# Substitutions in a nanobody against a bacterial VRR-NUC domain protein

The starting design was a 119-residue nanobody modelled against a mostly helical surface of a bacterial VRR-NUC domain-containing protein. All structures and effects described here came from computation, not experiment.

Target sequence: MRERDIQALIKQYLQLKGWFVVKIHQSLGSYRGIADLYALKDGEHVWIEVKTPKGRTSKYQERFKEEIESHGGRYIVARGIEDLQKAGL

Starting nanobody: QVQLQESGGGLVQSGGSLRLSCAASRNVLKNNPMGWYRQAPGNQRELVASIFSGDLTYYVDSVKGRFTISRDIAENTVYLQMNSLNPEDTAVYYCKGVFTIGGGDRHYWGKGTQVTVSS

Structure prediction before any mutation:
Amino acid sequence: MRERDIQALIKQYLQLKGWFVVKIHQSLGSYRGIADLYALKDGEHVWIEVKTPKGRTSKYQERFKEEIESHGGRYIVARGIEDLQKAGL
Amino acid sequence: QVQLQESGGGLVQSGGSLRLSCAASRNVLKNNPMGWYRQAPGNQRELVASIFSGDLTYYVDSVKGRFTISRDIAENTVYLQMNSLNPEDTAVYYCKGVFTIGGGDRHYWGKGTQVTVSS
């Protein structure tokens, strides 16, 4: 399953669970390493990096994760719905 | 606007089967996510079965292998086949969909149908 298919699956699952989900399109002006999805529900904010089973986070993605978490934000790496469920989503 | 209507609930003995239906009032099922929630008294609603674009499905562990979600696009209907029912499956079952309408994603719920499993 390609990363884009996993991303669509994760977005639709979160939508069914009541989240407002925004797909982040990376461009020249984007923060380097920004996550693939942003989700919001009842004031809770979650950044979600989507990976295939074999995919690894880049140095830039790890930097973005650190920035989010050091500011009290929530960041999840997800390879499928099970990862979201383990994170309580 | 979209309306979702569940049917097929009722009383069944433990070990029995039921098939729930969720009819949509418009042709909105293609490529949009649909799911079945359930709510037992005193509990929060729980999403137990989902169907996504490409007819990919997902189930919580407690129903996996016993419940099957499916849909018929031509009939605008989503189904939940429930086999090997036990008393812990007793709940009101709700159909939910998220449909893109007018440029935005809108959340729609059915009214619910009661499923009661006797021991």

Residues are numbered sequentially along each chain, without an antibody numbering scheme. The nanobody lay along the target's first helix, with CDR1 over Gln12 and Leu16, CDR3 beside Gln15, and CDR2 reaching from Met1 and Leu9 across to Ile81 and Gln85. From the framework, Tyr37 hydrogen-bonded to the target's Leu16 backbone, and Leu47 rested against Tyr13 and Lys17.

Each mutant was compared with the baseline, the best design up to that point. Substituted positions always belong to the nanobody, and their partners to the target.

## F52Q

Phe52 in CDR2 packed against Leu9, Gln12, Tyr13, Leu16 and Ile81. Replacing it with glutamine was predicted to destabilize the complex. Gln52 hydrogen-bonded to Gln12 and the Leu9 backbone but no longer packed on Leu9 or Ile81, and the nanobody's Tyr58 lost its hold on Ile81 and Gln85. Polar bonds were probably poor compensation on so hydrophobic a patch.

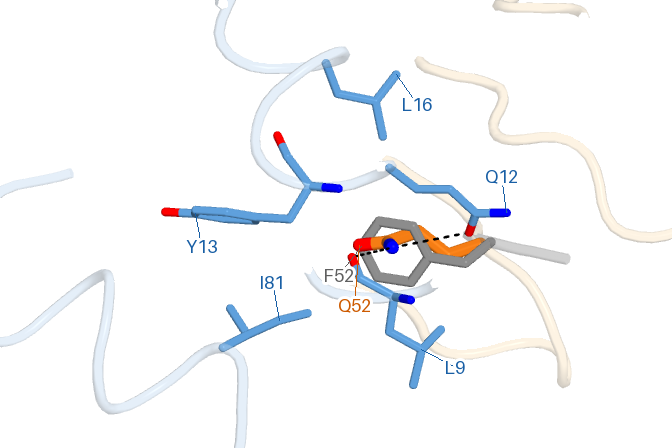
F52Q near target Leu9, Gln12, Tyr13, Leu16 and Ile81, with the old side chain gray, the new one orange and target residues blue. These views use one predicted model apiece and draw its polar contacts as dashes; only those that persist from model to model count as bonds in the text.

## P33S

Pro33 in CDR1 sat against Gln12 and Leu16. A serine here was predicted to destabilize the complex strongly. It kept both partners, but the backbone hydrogen bond from the nanobody's Asn31 to Gln12 disappeared. Despite new polar contacts from CDR3, a hydroxyl may have been ill-suited to covering Leu16.

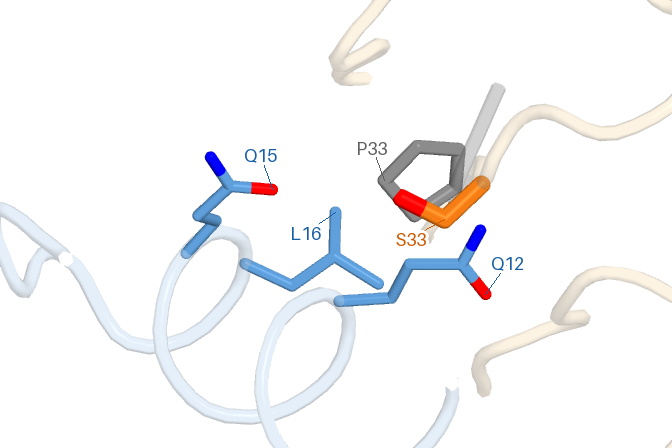
P33S with target Gln12, Gln15 and Leu16.

## G35H, F52L, Y58H and D105T

Gly35 grazed Leu16, Phe52 covered the hydrophobic patch, Tyr58 contacted Ile81 and Gln85, and Asp105 hydrogen-bonded to Gln15. Together, the substitutions were predicted to be severely destabilizing. The mutant had no reliable binding mode, and no single change could be blamed.

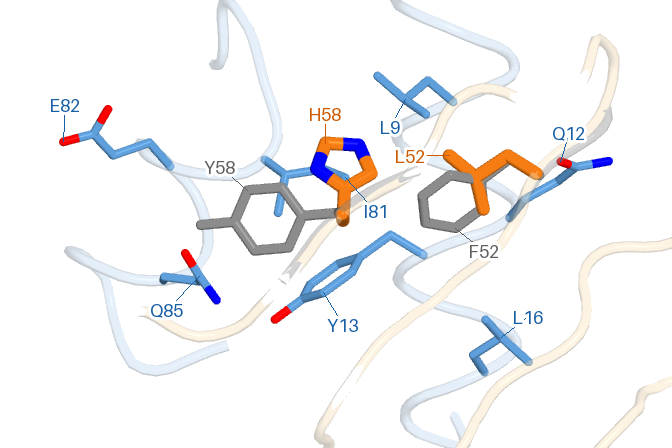
F52L and Y58H overlaid on the baseline pose, near target Leu9, Tyr13, Ile81 and Gln85.

## M34G, G35I, S50V and K96Y

Met34, Gly35 and Ser50 only brushed Leu16, while Lys96 packed against it and hydrogen-bonded to its backbone. The prediction for this mutant was a large destabilization. Its placement on the target was uncertain. Added bulk around Leu16 was one possible cause, but was not tested alone.

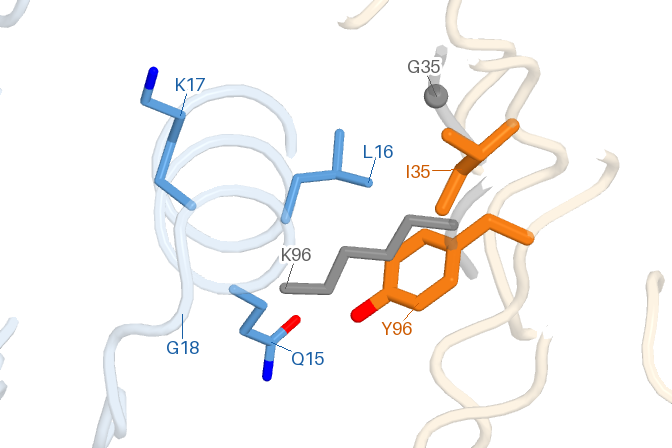
K96Y and G35I near target Gln15, Leu16, Lys17 and Gly18.

## P33E, S53G, D105A and H107N

Pro33 lay on Gln12 and Leu16, and the Ser53 backbone bonded to Gln12. Asp105 bonded to Gln15, and His107 touched Gln15 and Gly18. Changing all four was predicted to destabilize the complex greatly. No dependable pose emerged, so contacts could not explain the result.

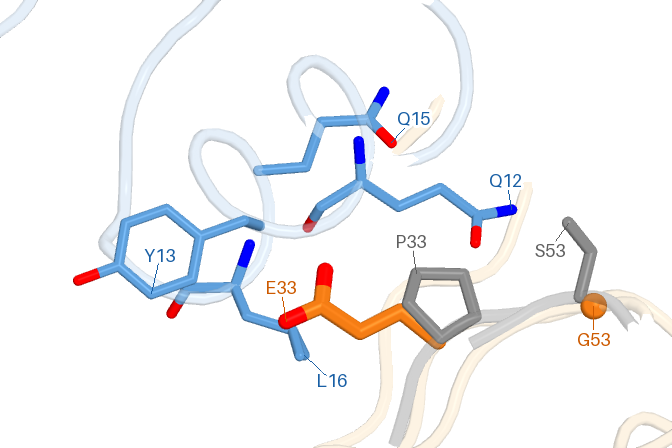
P33E and S53G superimposed on the baseline pose, with target Gln12, Tyr13, Gln15 and Leu16.

## P33G

Glycine replaced the proline ring that rested on Gln12 and Leu16. The complex was predicted to be far less stable. Gly33 scarcely reached either residue, suggesting that this position needed a side chain to cover them; a more flexible loop may also have contributed.

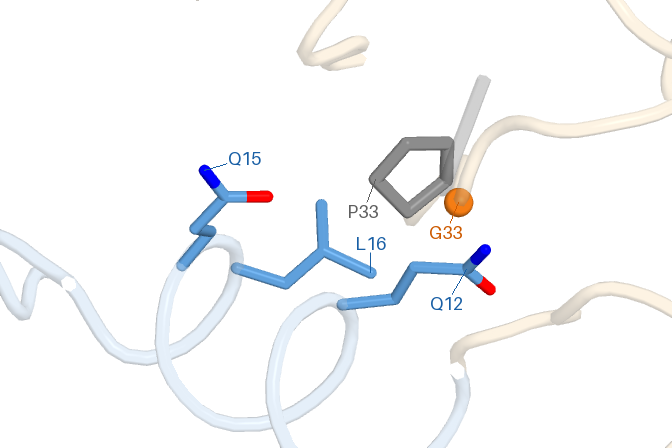
P33G beside target Gln12, Gln15 and Leu16.

## S53R

Ser53 in CDR2 hydrogen-bonded to Gln12 through its backbone. Arginine left the predicted stability essentially unchanged and was not kept. Arg53 preserved that bond and added packing on Ala8 and Gln12, so the position apparently had room for a longer side chain.

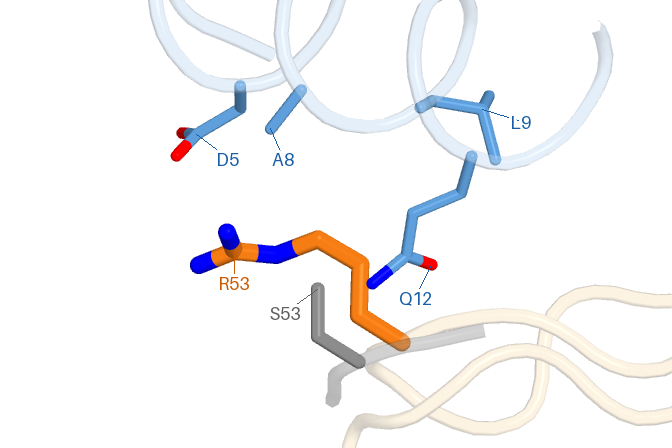
S53R with target Asp5, Ala8, Leu9 and Gln12.

## Y58N

Tyr58 packed on Ile81 and Gln85 and hydrogen-bonded to the latter. Asparagine was predicted to stabilize the complex, and this mutant became the baseline. Asn58 retained the Gln85 bond and the Ile81 contact. A compact amide may have fitted more easily than the ring, though no new contact accounted for the gain.

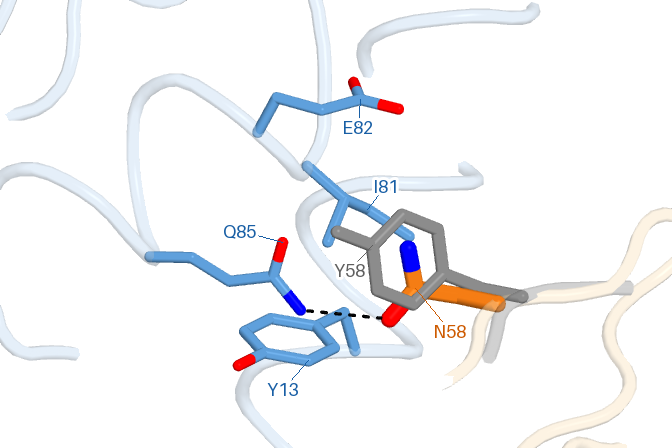
Y58N near target Tyr13, Ile81, Glu82 and Gln85.

## M34V, F52M, S53I and G54R

Met34 skimmed Leu16, Phe52 occupied the hydrophobic patch, Ser53 bonded to Gln12, and Gly54 had no consistent partner. The combination was predicted to stabilize the complex, and all four substitutions entered the baseline.

Val34 remained peripheral, and Met52 kept the phenylalanine's partners except Leu16. Ile53 packed on Ala8 and Leu9 while retaining the backbone bond to Gln12, and Arg54 formed a salt bridge with Asp5. Wider nonpolar coverage and charge pairing were plausible contributors, but their effects could not be separated.

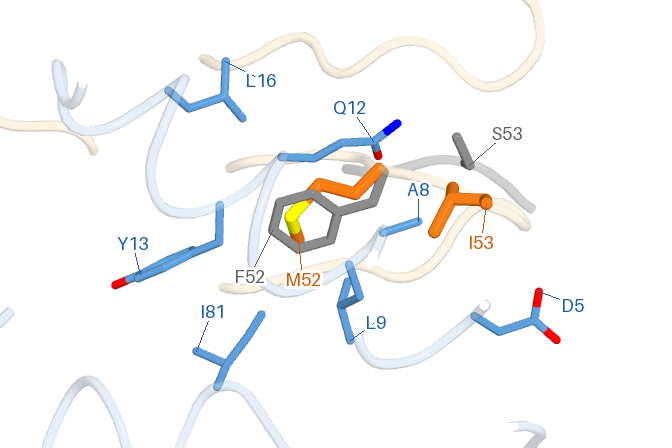
F52M and S53I with target Asp5, Ala8, Leu9, Gln12, Tyr13 and Ile81.

## N31G

Asn31 in CDR1 made a backbone hydrogen bond to Gln12. Glycine was predicted to be about neutral, and the baseline stayed as it was. The bond survived, consistent with the side chain contributing little.

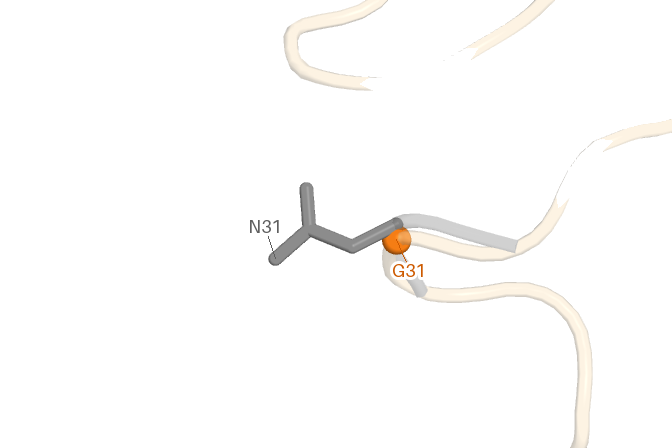
N31G, with no target residue near enough to be drawn.

## N31I, R54K, L56E and D105F

Asn31 bonded to Gln12, Arg54 paired with Asp5, and Leu56 packed on Met1 and Leu9. In this baseline, Asp105 paired with Lys11 as well as bonding to Gln15. A large predicted destabilization followed these substitutions, and the mutant could not be placed with confidence. Putting a charge against Leu9 or removing one beside Lys11 could each have been costly.

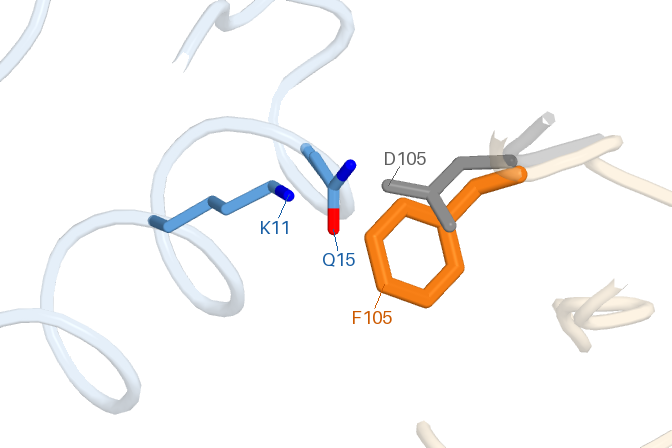
D105F laid onto the baseline pose, near target Lys11 and Gln15.

## P33F

Pro33, still against Gln12 and Leu16, was exchanged for phenylalanine. This was predicted to destabilize the complex. The ring additionally reached Gln15, but the nanobody lost hydrogen bonds from Asn31 to Gln12 and from Lys96 to Leu16, along with Val98's packing on Gln15. The bulk probably displaced these neighbors.

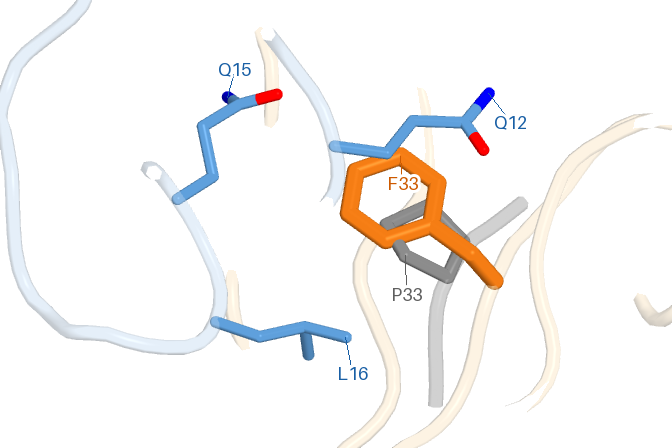
P33F against target Gln12, Gln15 and Leu16.

## L56I

Leu56 in CDR2 covered Met1 and Leu9. Its isomer isoleucine made no appreciable difference to predicted stability and was not carried forward. Ile56 touched the same residues, suggesting that either branched hydrocarbon suited this spot.

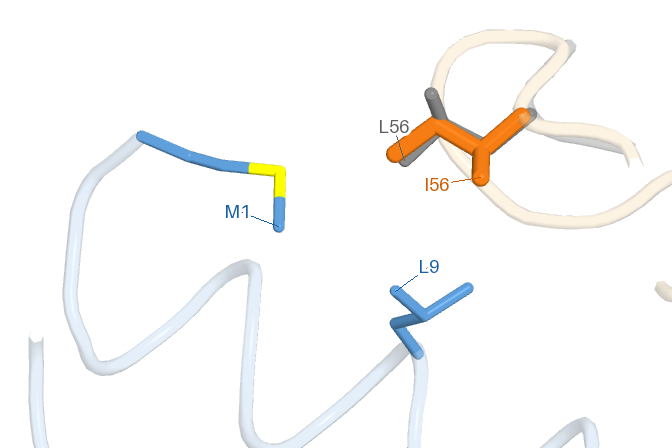
L56I with target Met1 and Leu9.

## P33A

Alanine took the place of Pro33 over Gln12 and Leu16. The substitution was predicted to stabilize the complex and joined the baseline. Ala33 kept both contacts, although Lys96 lost its hydrogen bonds to the target backbone and His107 left Gln15. The contacts alone did not explain the gain. Given the serine, glycine and phenylalanine results on earlier baselines, a small nonpolar side chain seemed the best fit.

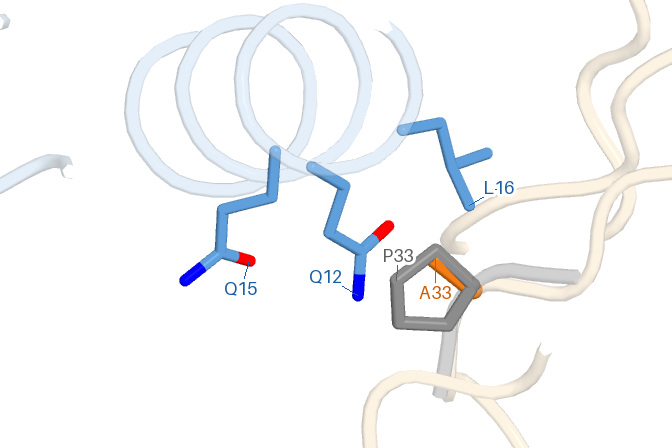
P33A near target Gln12, Gln15 and Leu16.

## D105W

Asp105 in CDR3 held a salt bridge to Lys11 and a hydrogen bond to Gln15. With tryptophan there, the complex was predicted to be destabilized. Trp105 hardly touched either residue, so the likely cost was giving up polar bonds without gaining packing in their place.

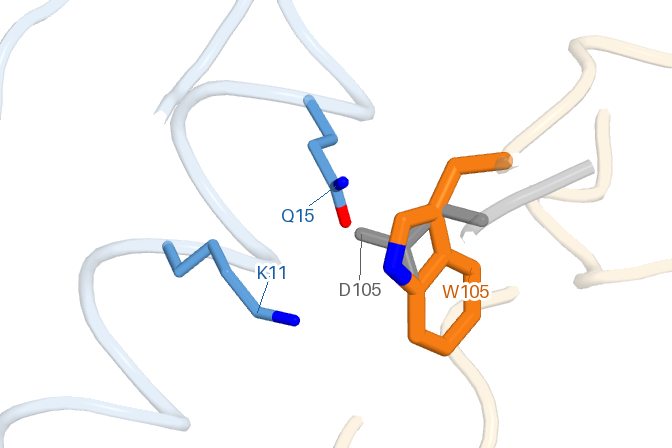
D105W beside target Lys11 and Gln15.

## V34M, I53Y, R54H and D105N

Val34 lay at the edge of Leu16, Ile53 packed on Ala8 and Leu9, and Arg54 and Asp105 paired with Asp5 and Lys11, respectively. This set was predicted to destabilize the complex markedly. Met34 stayed peripheral, and Tyr53 hydrogen-bonded to Asp5 but left Leu9. His54 found no stable partner, and Asn105 only grazed Lys11 and Gln15. Losing both salt bridges was a likely cause, though not an isolated one.

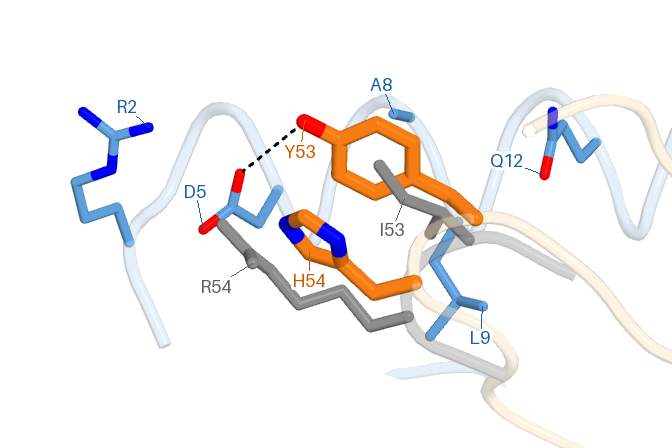
I53Y and R54H with target Asp5, Ala8, Leu9 and Gln12.

## The final design

The best design carried P33A, M34V, F52M, S53I, G54R and Y58N. Its complex was predicted to be far more stable than the starting one, with a confidently modelled interface.

Final nanobody: QVQLQESGGGLVQSGGSLRLSCAASRNVLKNNAVGWYRQAPGNQRELVASIMIRDLTNYVDSVKGRFTISRDIAENTVYLQMNSLNPEDTAVYYCKGVFTIGGGDRHYWGKGTQVTVSS

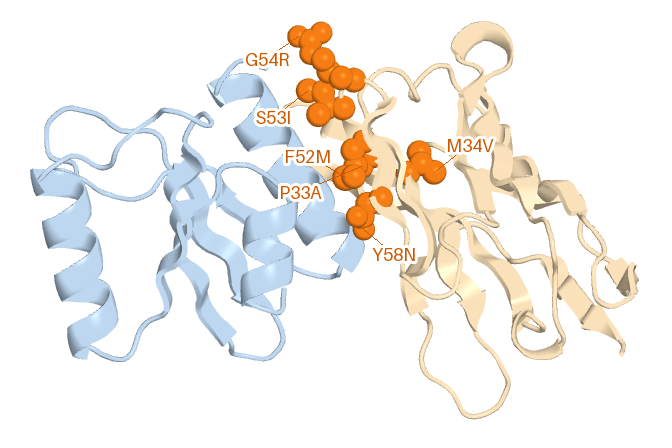
The final complex, with the target pale blue, the nanobody pale orange and side chains that differ from the start shown as orange spheres.

## What the predictions favored

The predictions favored nonpolar coverage of the target's first helix: a small alanine at nanobody position 33 over Gln12 and Leu16, a sizeable hydrophobic residue at 52 against Leu9, Tyr13 and Ile81, and leucine or isoleucine at 56 on Met1 and Leu9. Backbone hydrogen bonds from positions 31 and 53 held Gln12 and tolerated different side chains, while framework Tyr37 and Leu47 met Leu16.

Around this core, the favored design placed a small amide at 58 toward Gln85, an acid at 105 toward Lys11 and Gln15, and arginine at 54 toward Asp5, although the arginine was never tested alone. The predictions argued against glycine, serine or a bulky ring at 33, a polar amide at 52, and trading the charge at 105 for aromatic bulk.